# Substitutions in a minibinder against an RNase III domain

The target is the RNase III domain of ribonuclease 3 from Treponema succinifaciens.

Target sequence: IGFVQSSINYQFKNLQLLEQAFTRKSYSEEHPELQNNEVLEFYGDEILDFFVTKMMYKRFSRILNNELVSEKNEGELTKLKSILVSKESLARCMYNIGFSKFLYLGKSDEKNEVYKSKSVNEDLFEAIIGAVAADCD

Starting binder: MTEEEERAYRRLERELEAASDRVLDRAERGEPEATEEDQREFLQVYVMFAVMEFYYGPRLRRSQ

Every structure and binding outcome here comes from prediction, and none has been measured.

## Glu33→Leu

Glu33→Leu, in the loop between the binder's two helices, is predicted to bind better. Glutamate forms a hydrogen bond with target Ser89 and a salt bridge with Arg92. Leucine gives up both but still lies against these residues, and its backbone hydrogen-bonds to Arg92. Nonpolar contact may be worth more here than polar pairings that compete with water. This mutant becomes the working design.

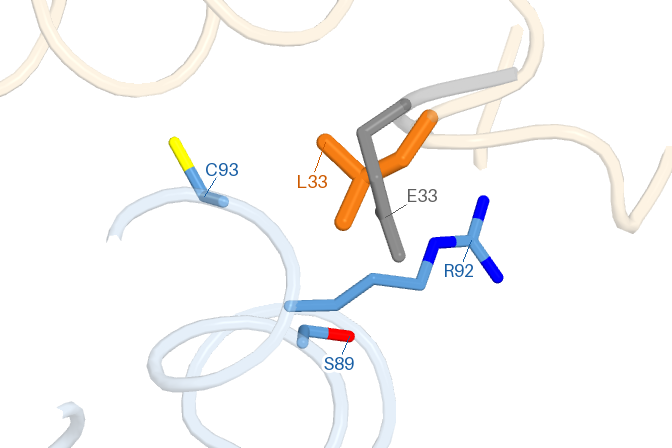
Glu33→Leu beside target Ser89, Arg92 and Cys93, with the old side chain gray, the new one orange and target residues blue. The close-ups each come from a single predicted structure, whose polar contacts are dashed; only those that persist from model to model count as bonds in the text.

## Leu24→Glu and Tyr55→Phe

Together, Leu24→Glu and Tyr55→Phe rank far worse. In the working design, Leu24 on the first helix touches target Met55, Arg59 and Phe60, while Tyr55 on the second meets target Cys136. The mutant cannot be placed reliably, so its contacts are unknown. A charge in the largely hydrophobic surroundings of Leu24 is a plausible cause, though the pair cannot establish it. Both substitutions are dropped.

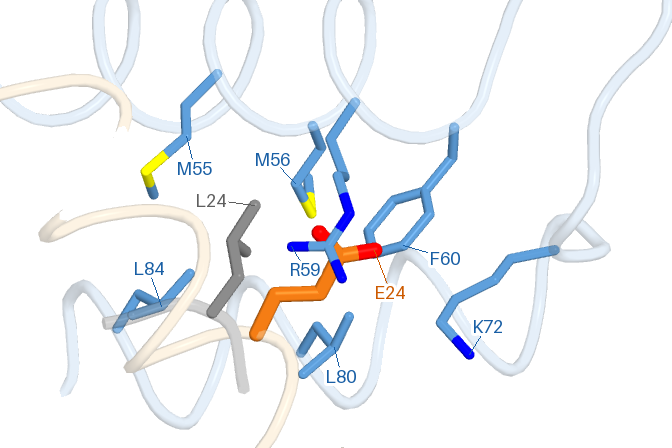
Leu24→Glu, overlaid on the earlier design's pose, near target Met55, Arg59 and Phe60.

## Ser20→Glu and Tyr46→Phe

Predicted binding is essentially unchanged by Ser20→Glu with Tyr46→Phe. On the first helix, Glu20 adds a salt bridge to target Lys58. On the second, Phe46 loses the hydrogen bond to the backbone of target Leu84, but its ring stays among Leu48, Phe51, Val52, Phe125 and Ile129. The effects may be small or may cancel, and neither substitution is kept.

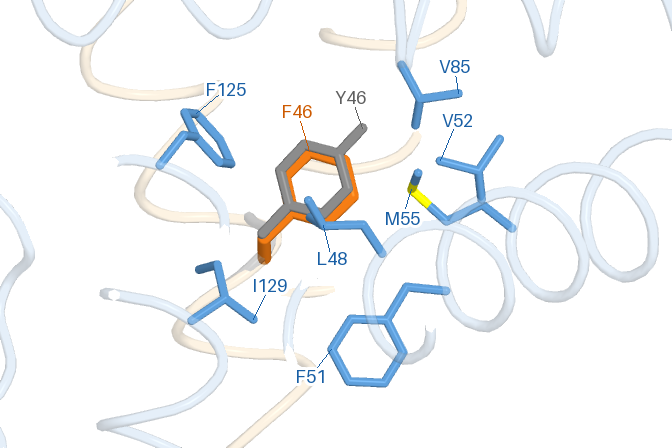
Tyr46→Phe among target Leu48, Phe51, Val52, Phe125 and Ile129.

## Val45→Arg

Val45→Arg, on the second helix, makes a far poorer predicted binder. Both side chains touch target Phe51, but in the mutant binder Leu33 loses target Ser89 and Arg92. A long, charged side chain may fit badly beside this hydrophobic surface and shift the binder. Valine stays.

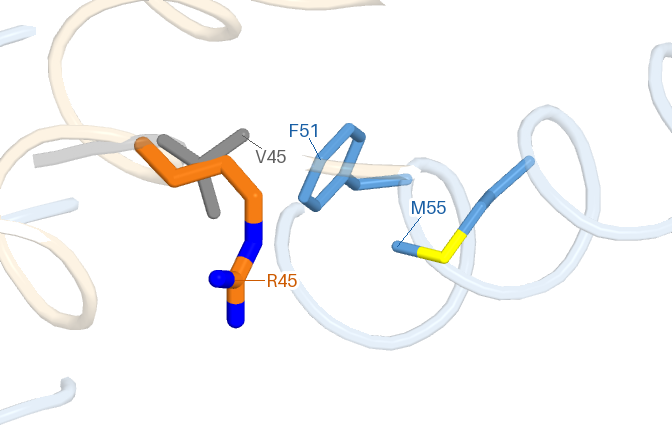
Val45→Arg next to target Phe51 and Met55.

## Ala34→Ser and Phe42→Gly

Combining Ala34→Ser with Phe42→Gly reduces predicted binding. Loop position 34 has little contact with the target either way. Phe42, on the second helix, rests against target Leu84, Ser89, Leu90, Cys93 and Phe125, and glycine holds none of these contacts. Lost packing and glycine's tendency to loosen helices are likely explanations, although the substitutions are not separated. The pair is discarded.

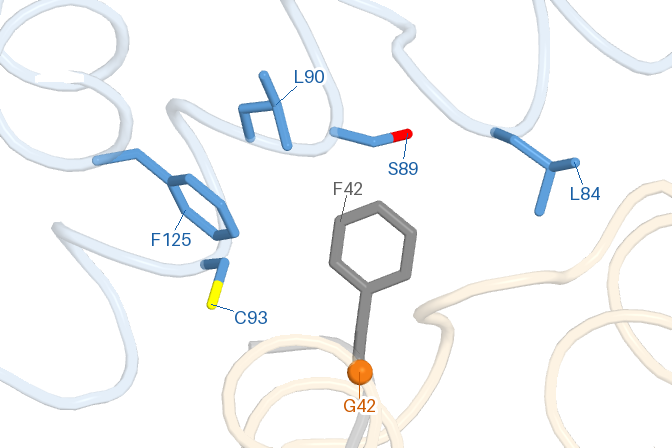
Phe42→Gly facing target Leu84, Ser89, Leu90, Cys93 and Phe125.

## Leu24→Ser and Tyr55→Phe

The mutant with Leu24→Ser and Tyr55→Phe ranks about level with the working design. Ser24 loses target Phe60 but keeps Met55 and Arg59, hydrogen-bonding to the latter. Binder Phe55 still meets target Cys136. Since Phe55 is tolerated here, the earlier large loss points to glutamate at position 24. The working design is unchanged.

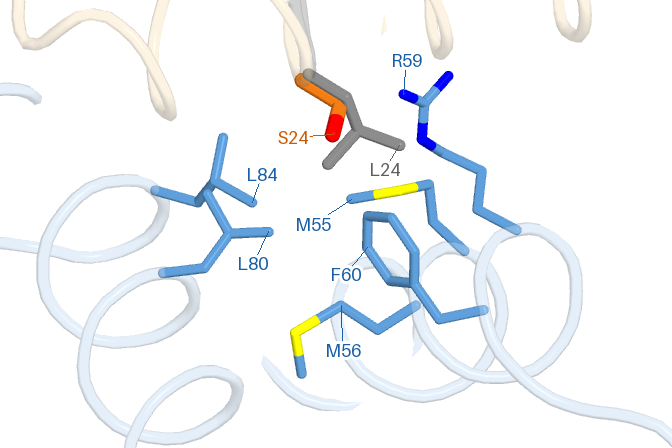
Leu24→Ser near target Met55, Arg59 and Phe60.

## Gln39→Thr and Phe49→Ala

Predicted binding improves with Gln39→Thr and Phe49→Ala, both on the second helix. Position 39 trades target Asn96 for Cys93. Binder Phe49 spans target Ile47, Phe50, Phe51 and Lys54, whereas alanine reaches only Phe51, which binder Ala50 now touches too. Smaller side chains may let the helix settle more comfortably, though neither can be credited alone. Both are carried forward.

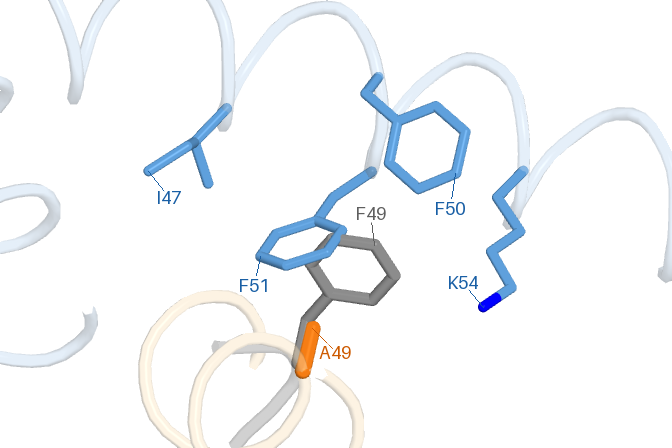
Phe49→Ala beside target Ile47, Phe50, Phe51 and Lys54.

## Phe42→Met and Arg59→Glu

With Phe42→Met and Arg59→Glu, the design is predicted to bind far worse. Methionine only grazes target Leu84, Ser89 and Leu90, losing the ring's contacts with Cys93 and Phe125. The binder's own position 59, late in the second helix, makes no lasting contact in either form. A flexible chain probably replaces the ring poorly, but the charge reversal could also matter. Neither is adopted.

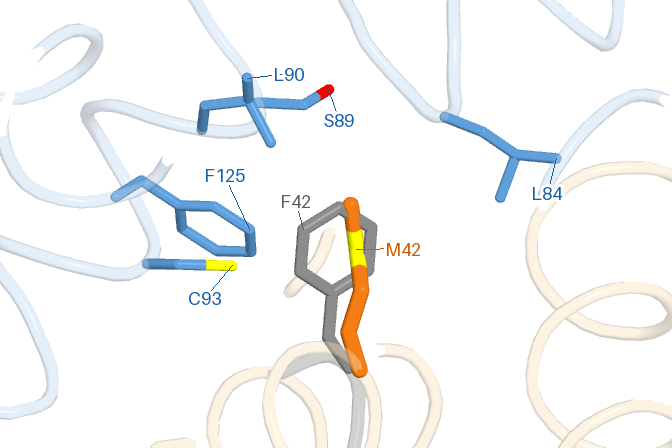
Phe42→Met near target Leu84, Leu90, Cys93 and Phe125.

## Thr39→Glu and Ala49→Phe

Thr39→Glu with Ala49→Phe ranks worse. Glu39 leaves target Cys93 for Asn96 and Ile97, hydrogen-bonding to Asn96. Binder Phe49 recovers its broad contacts, while its neighbor Ala50 loses target Phe51. Added contact does not guarantee better predicted binding, and the result fits a preference for small residues at one or both positions. Thr39 and Ala49 remain.

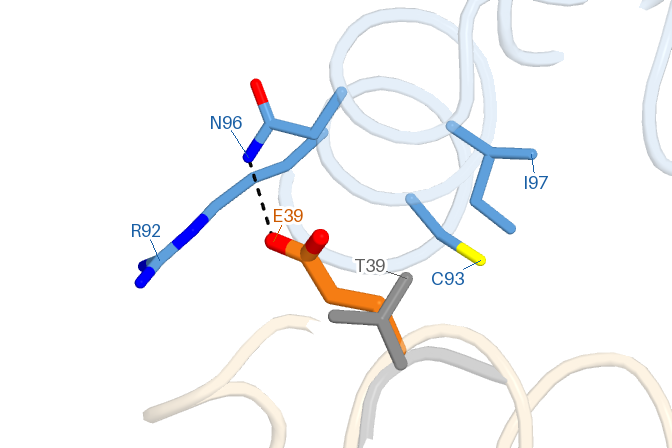
Thr39→Glu alongside target Arg92, Cys93, Asn96 and Ile97.

## Thr39→Asp and Leu43→Asn

Predicted binding is sharply reduced by Thr39→Asp and Leu43→Asn. Asp39 keeps target Cys93 and adds Ile97. Leu43, a helical turn along, sits among target Ile8, Met94, Phe99 and Phe125, whereas asparagine reaches only Cys93 and Phe125. A polar amide probably suits that hydrophobic pocket poorly, and the new charge nearby may add to the cost. Both are set aside.

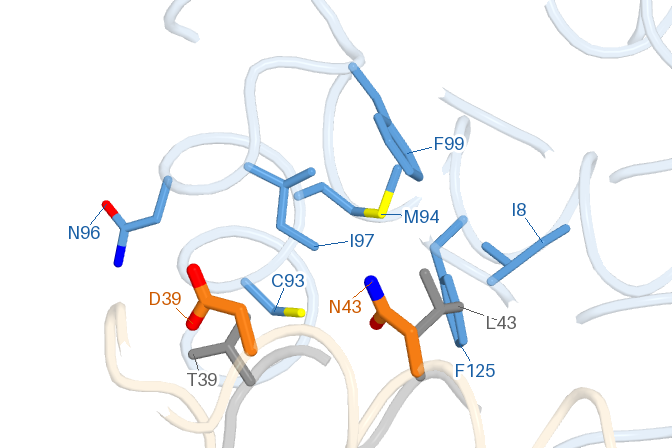
Leu43→Asn and Thr39→Asp with target Ile8, Cys93, Met94, Ile97, Phe99 and Phe125.

## Pro32→Leu and Tyr46→Phe

Pro32→Leu with Tyr46→Phe gives a better predicted binder. Loop position 32 moves from target Ile83 to Leu84, while Phe46 keeps its hydrophobic neighbors and gives up the hydrogen bond to the Leu84 backbone. Binder Leu24 also gains target Met56. Tyr46→Phe appeared earlier in a neutral pair, but on a different background, so the gain could come from the loop leucine, the ring or both. The two join the working design.

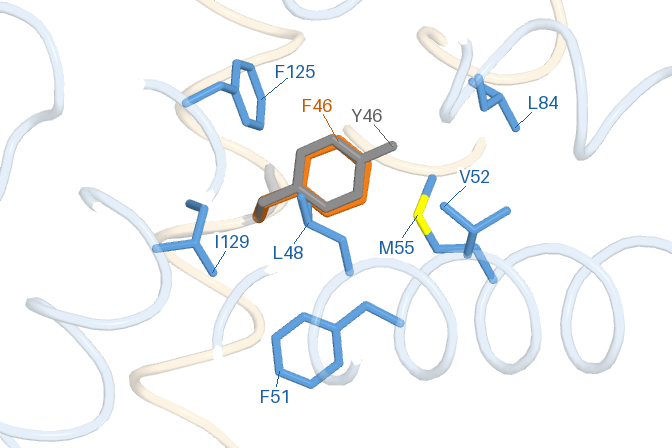
Tyr46→Phe with target Leu48, Phe51, Val52, Leu84, Phe125 and Ile129.

## Ser20→Val and Ala50→Phe

The combination of Ser20→Val and Ala50→Phe ranks far worse. Valine touches target Met55 as serine does. On the second helix, alanine meets only target Phe51, while the new ring also reaches Ile47, Val132, Ala133 and Cys136. Meanwhile, binder Val23 and Leu24 lose target Met55, suggesting that the added bulk displaces the first helix. The mutant is not kept.

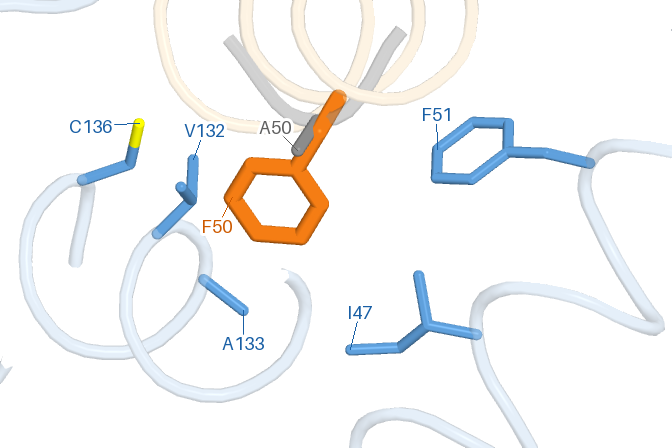
Ala50→Phe among target Ile47, Phe51, Val132, Ala133 and Cys136.

## Glu6→Trp

Glu6→Trp leaves predicted binding about the same. This position, early in the first helix, has no consistent target contact with either side chain, so the large ring appears to have nothing to engage. Glu6 is retained.

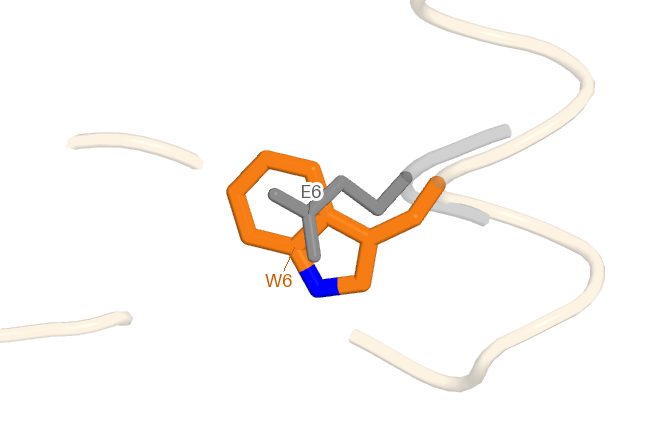
Glu6→Trp, with no target residue close enough to show.

## Phe46→Val and Phe54→Tyr

Phe46→Val with Phe54→Tyr is predicted to bind worse. Valine keeps target Leu48, Phe125 and Ile129 but no longer reaches Phe51 or Val52. Farther along the second helix, Tyr54 preserves contact with target Ile47 and Ala133 and adds Phe51. An underfilled pocket at position 46 is a reasonable inference, though the new hydroxyl may contribute. Both phenylalanines stay.

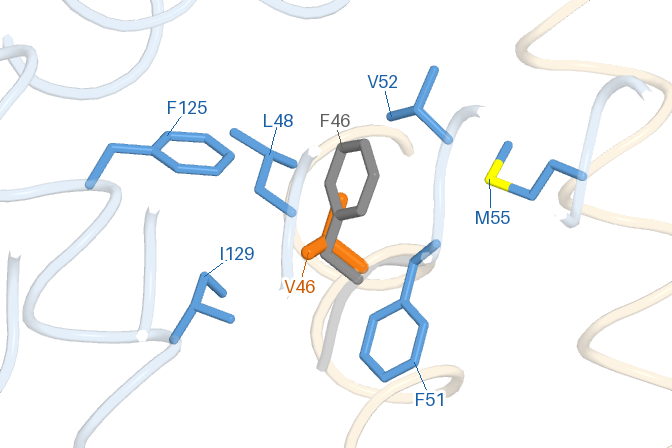
Phe46→Val facing target Leu48, Phe51, Val52, Phe125 and Ile129.

## Arg40→Tyr

Arg40→Tyr, on the second helix, ranks about the same. Arginine only brushes target Ser7 and Ile97, and tyrosine lies more fully against them. The contacts do not explain why this brings no gain, and the substitution is left out.

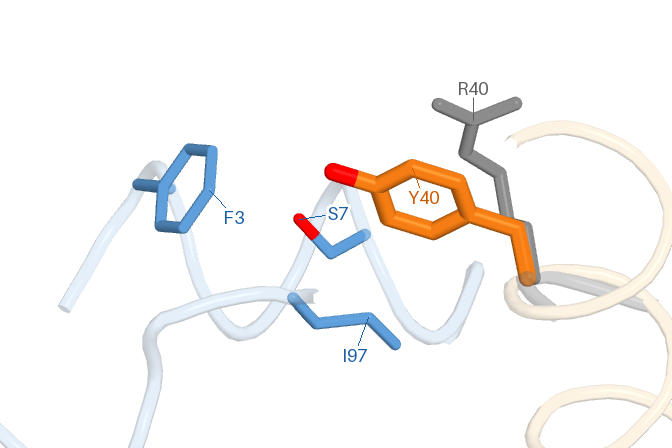
Arg40→Tyr near target Phe3, Ser7 and Ile97.

## Glu3→Pro and Ser63→Ala

Predicted binding holds roughly steady with Glu3→Pro and Ser63→Ala. These positions lie near opposite ends of the binder chain and have no stable target contact before or after, which probably explains the tolerance. Neither is carried forward.

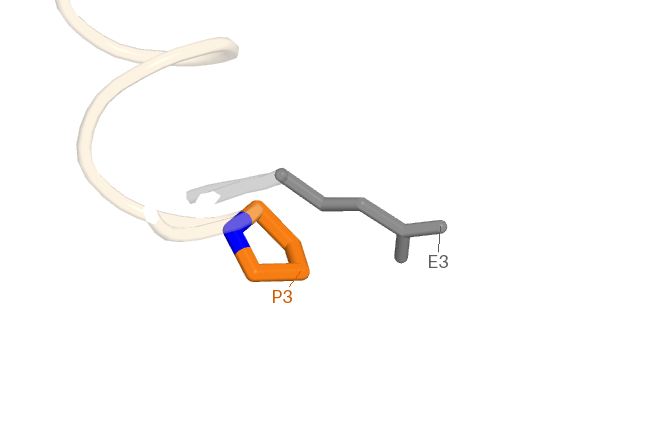
Glu3→Pro, with no target residue near enough to be drawn.

## The final design and what the target favors

The best design carries Pro32→Leu, Glu33→Leu, Gln39→Thr, Tyr46→Phe and Phe49→Ala. It is predicted to bind far better than the starting binder, and its interface is modelled with confidence.

Final sequence: MTEEEERAYRRLERELEAASDRVLDRAERGELLATEEDTREFLQVFVMAAVMEFYYGPRLRRSQ

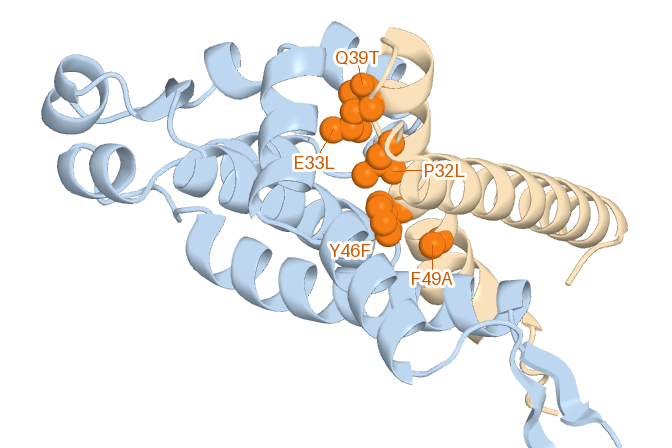
The final complex, with the target pale blue, the binder pale orange and side chains that differ from the start as orange spheres.

The predictions favor a hydrophobic face on the binder's second helix, with Phe42, Leu43 and an aromatic ring at 46 gathered around target Phe125. That last ring does not need a hydroxyl. Around this core they favor the small residues Thr39, Ala49 and Ala50, together with loop leucines at 32 and 33. Of these preferences, only Leu33 rests on a single substitution, and the others are inferred from pairs.

On the first helix, Leu24 covers target Met55 and Met56, though serine is tolerated. Acidic residues, never varied here, complete the modelled interface: binder Asp21 and Asp25 pair with target Arg59, binder Glu28 with target Lys72, and binder Glu53 with target Lys54.

The predictions argue against glutamate at binder position 24 and arginine at 45. Less directly, they discourage a polar residue at 43, loss of the rings at 42 or 46, and added bulk at 49 or 50. Overall, they favor nonpolar side chains sized to the space available, with charges kept to the rim.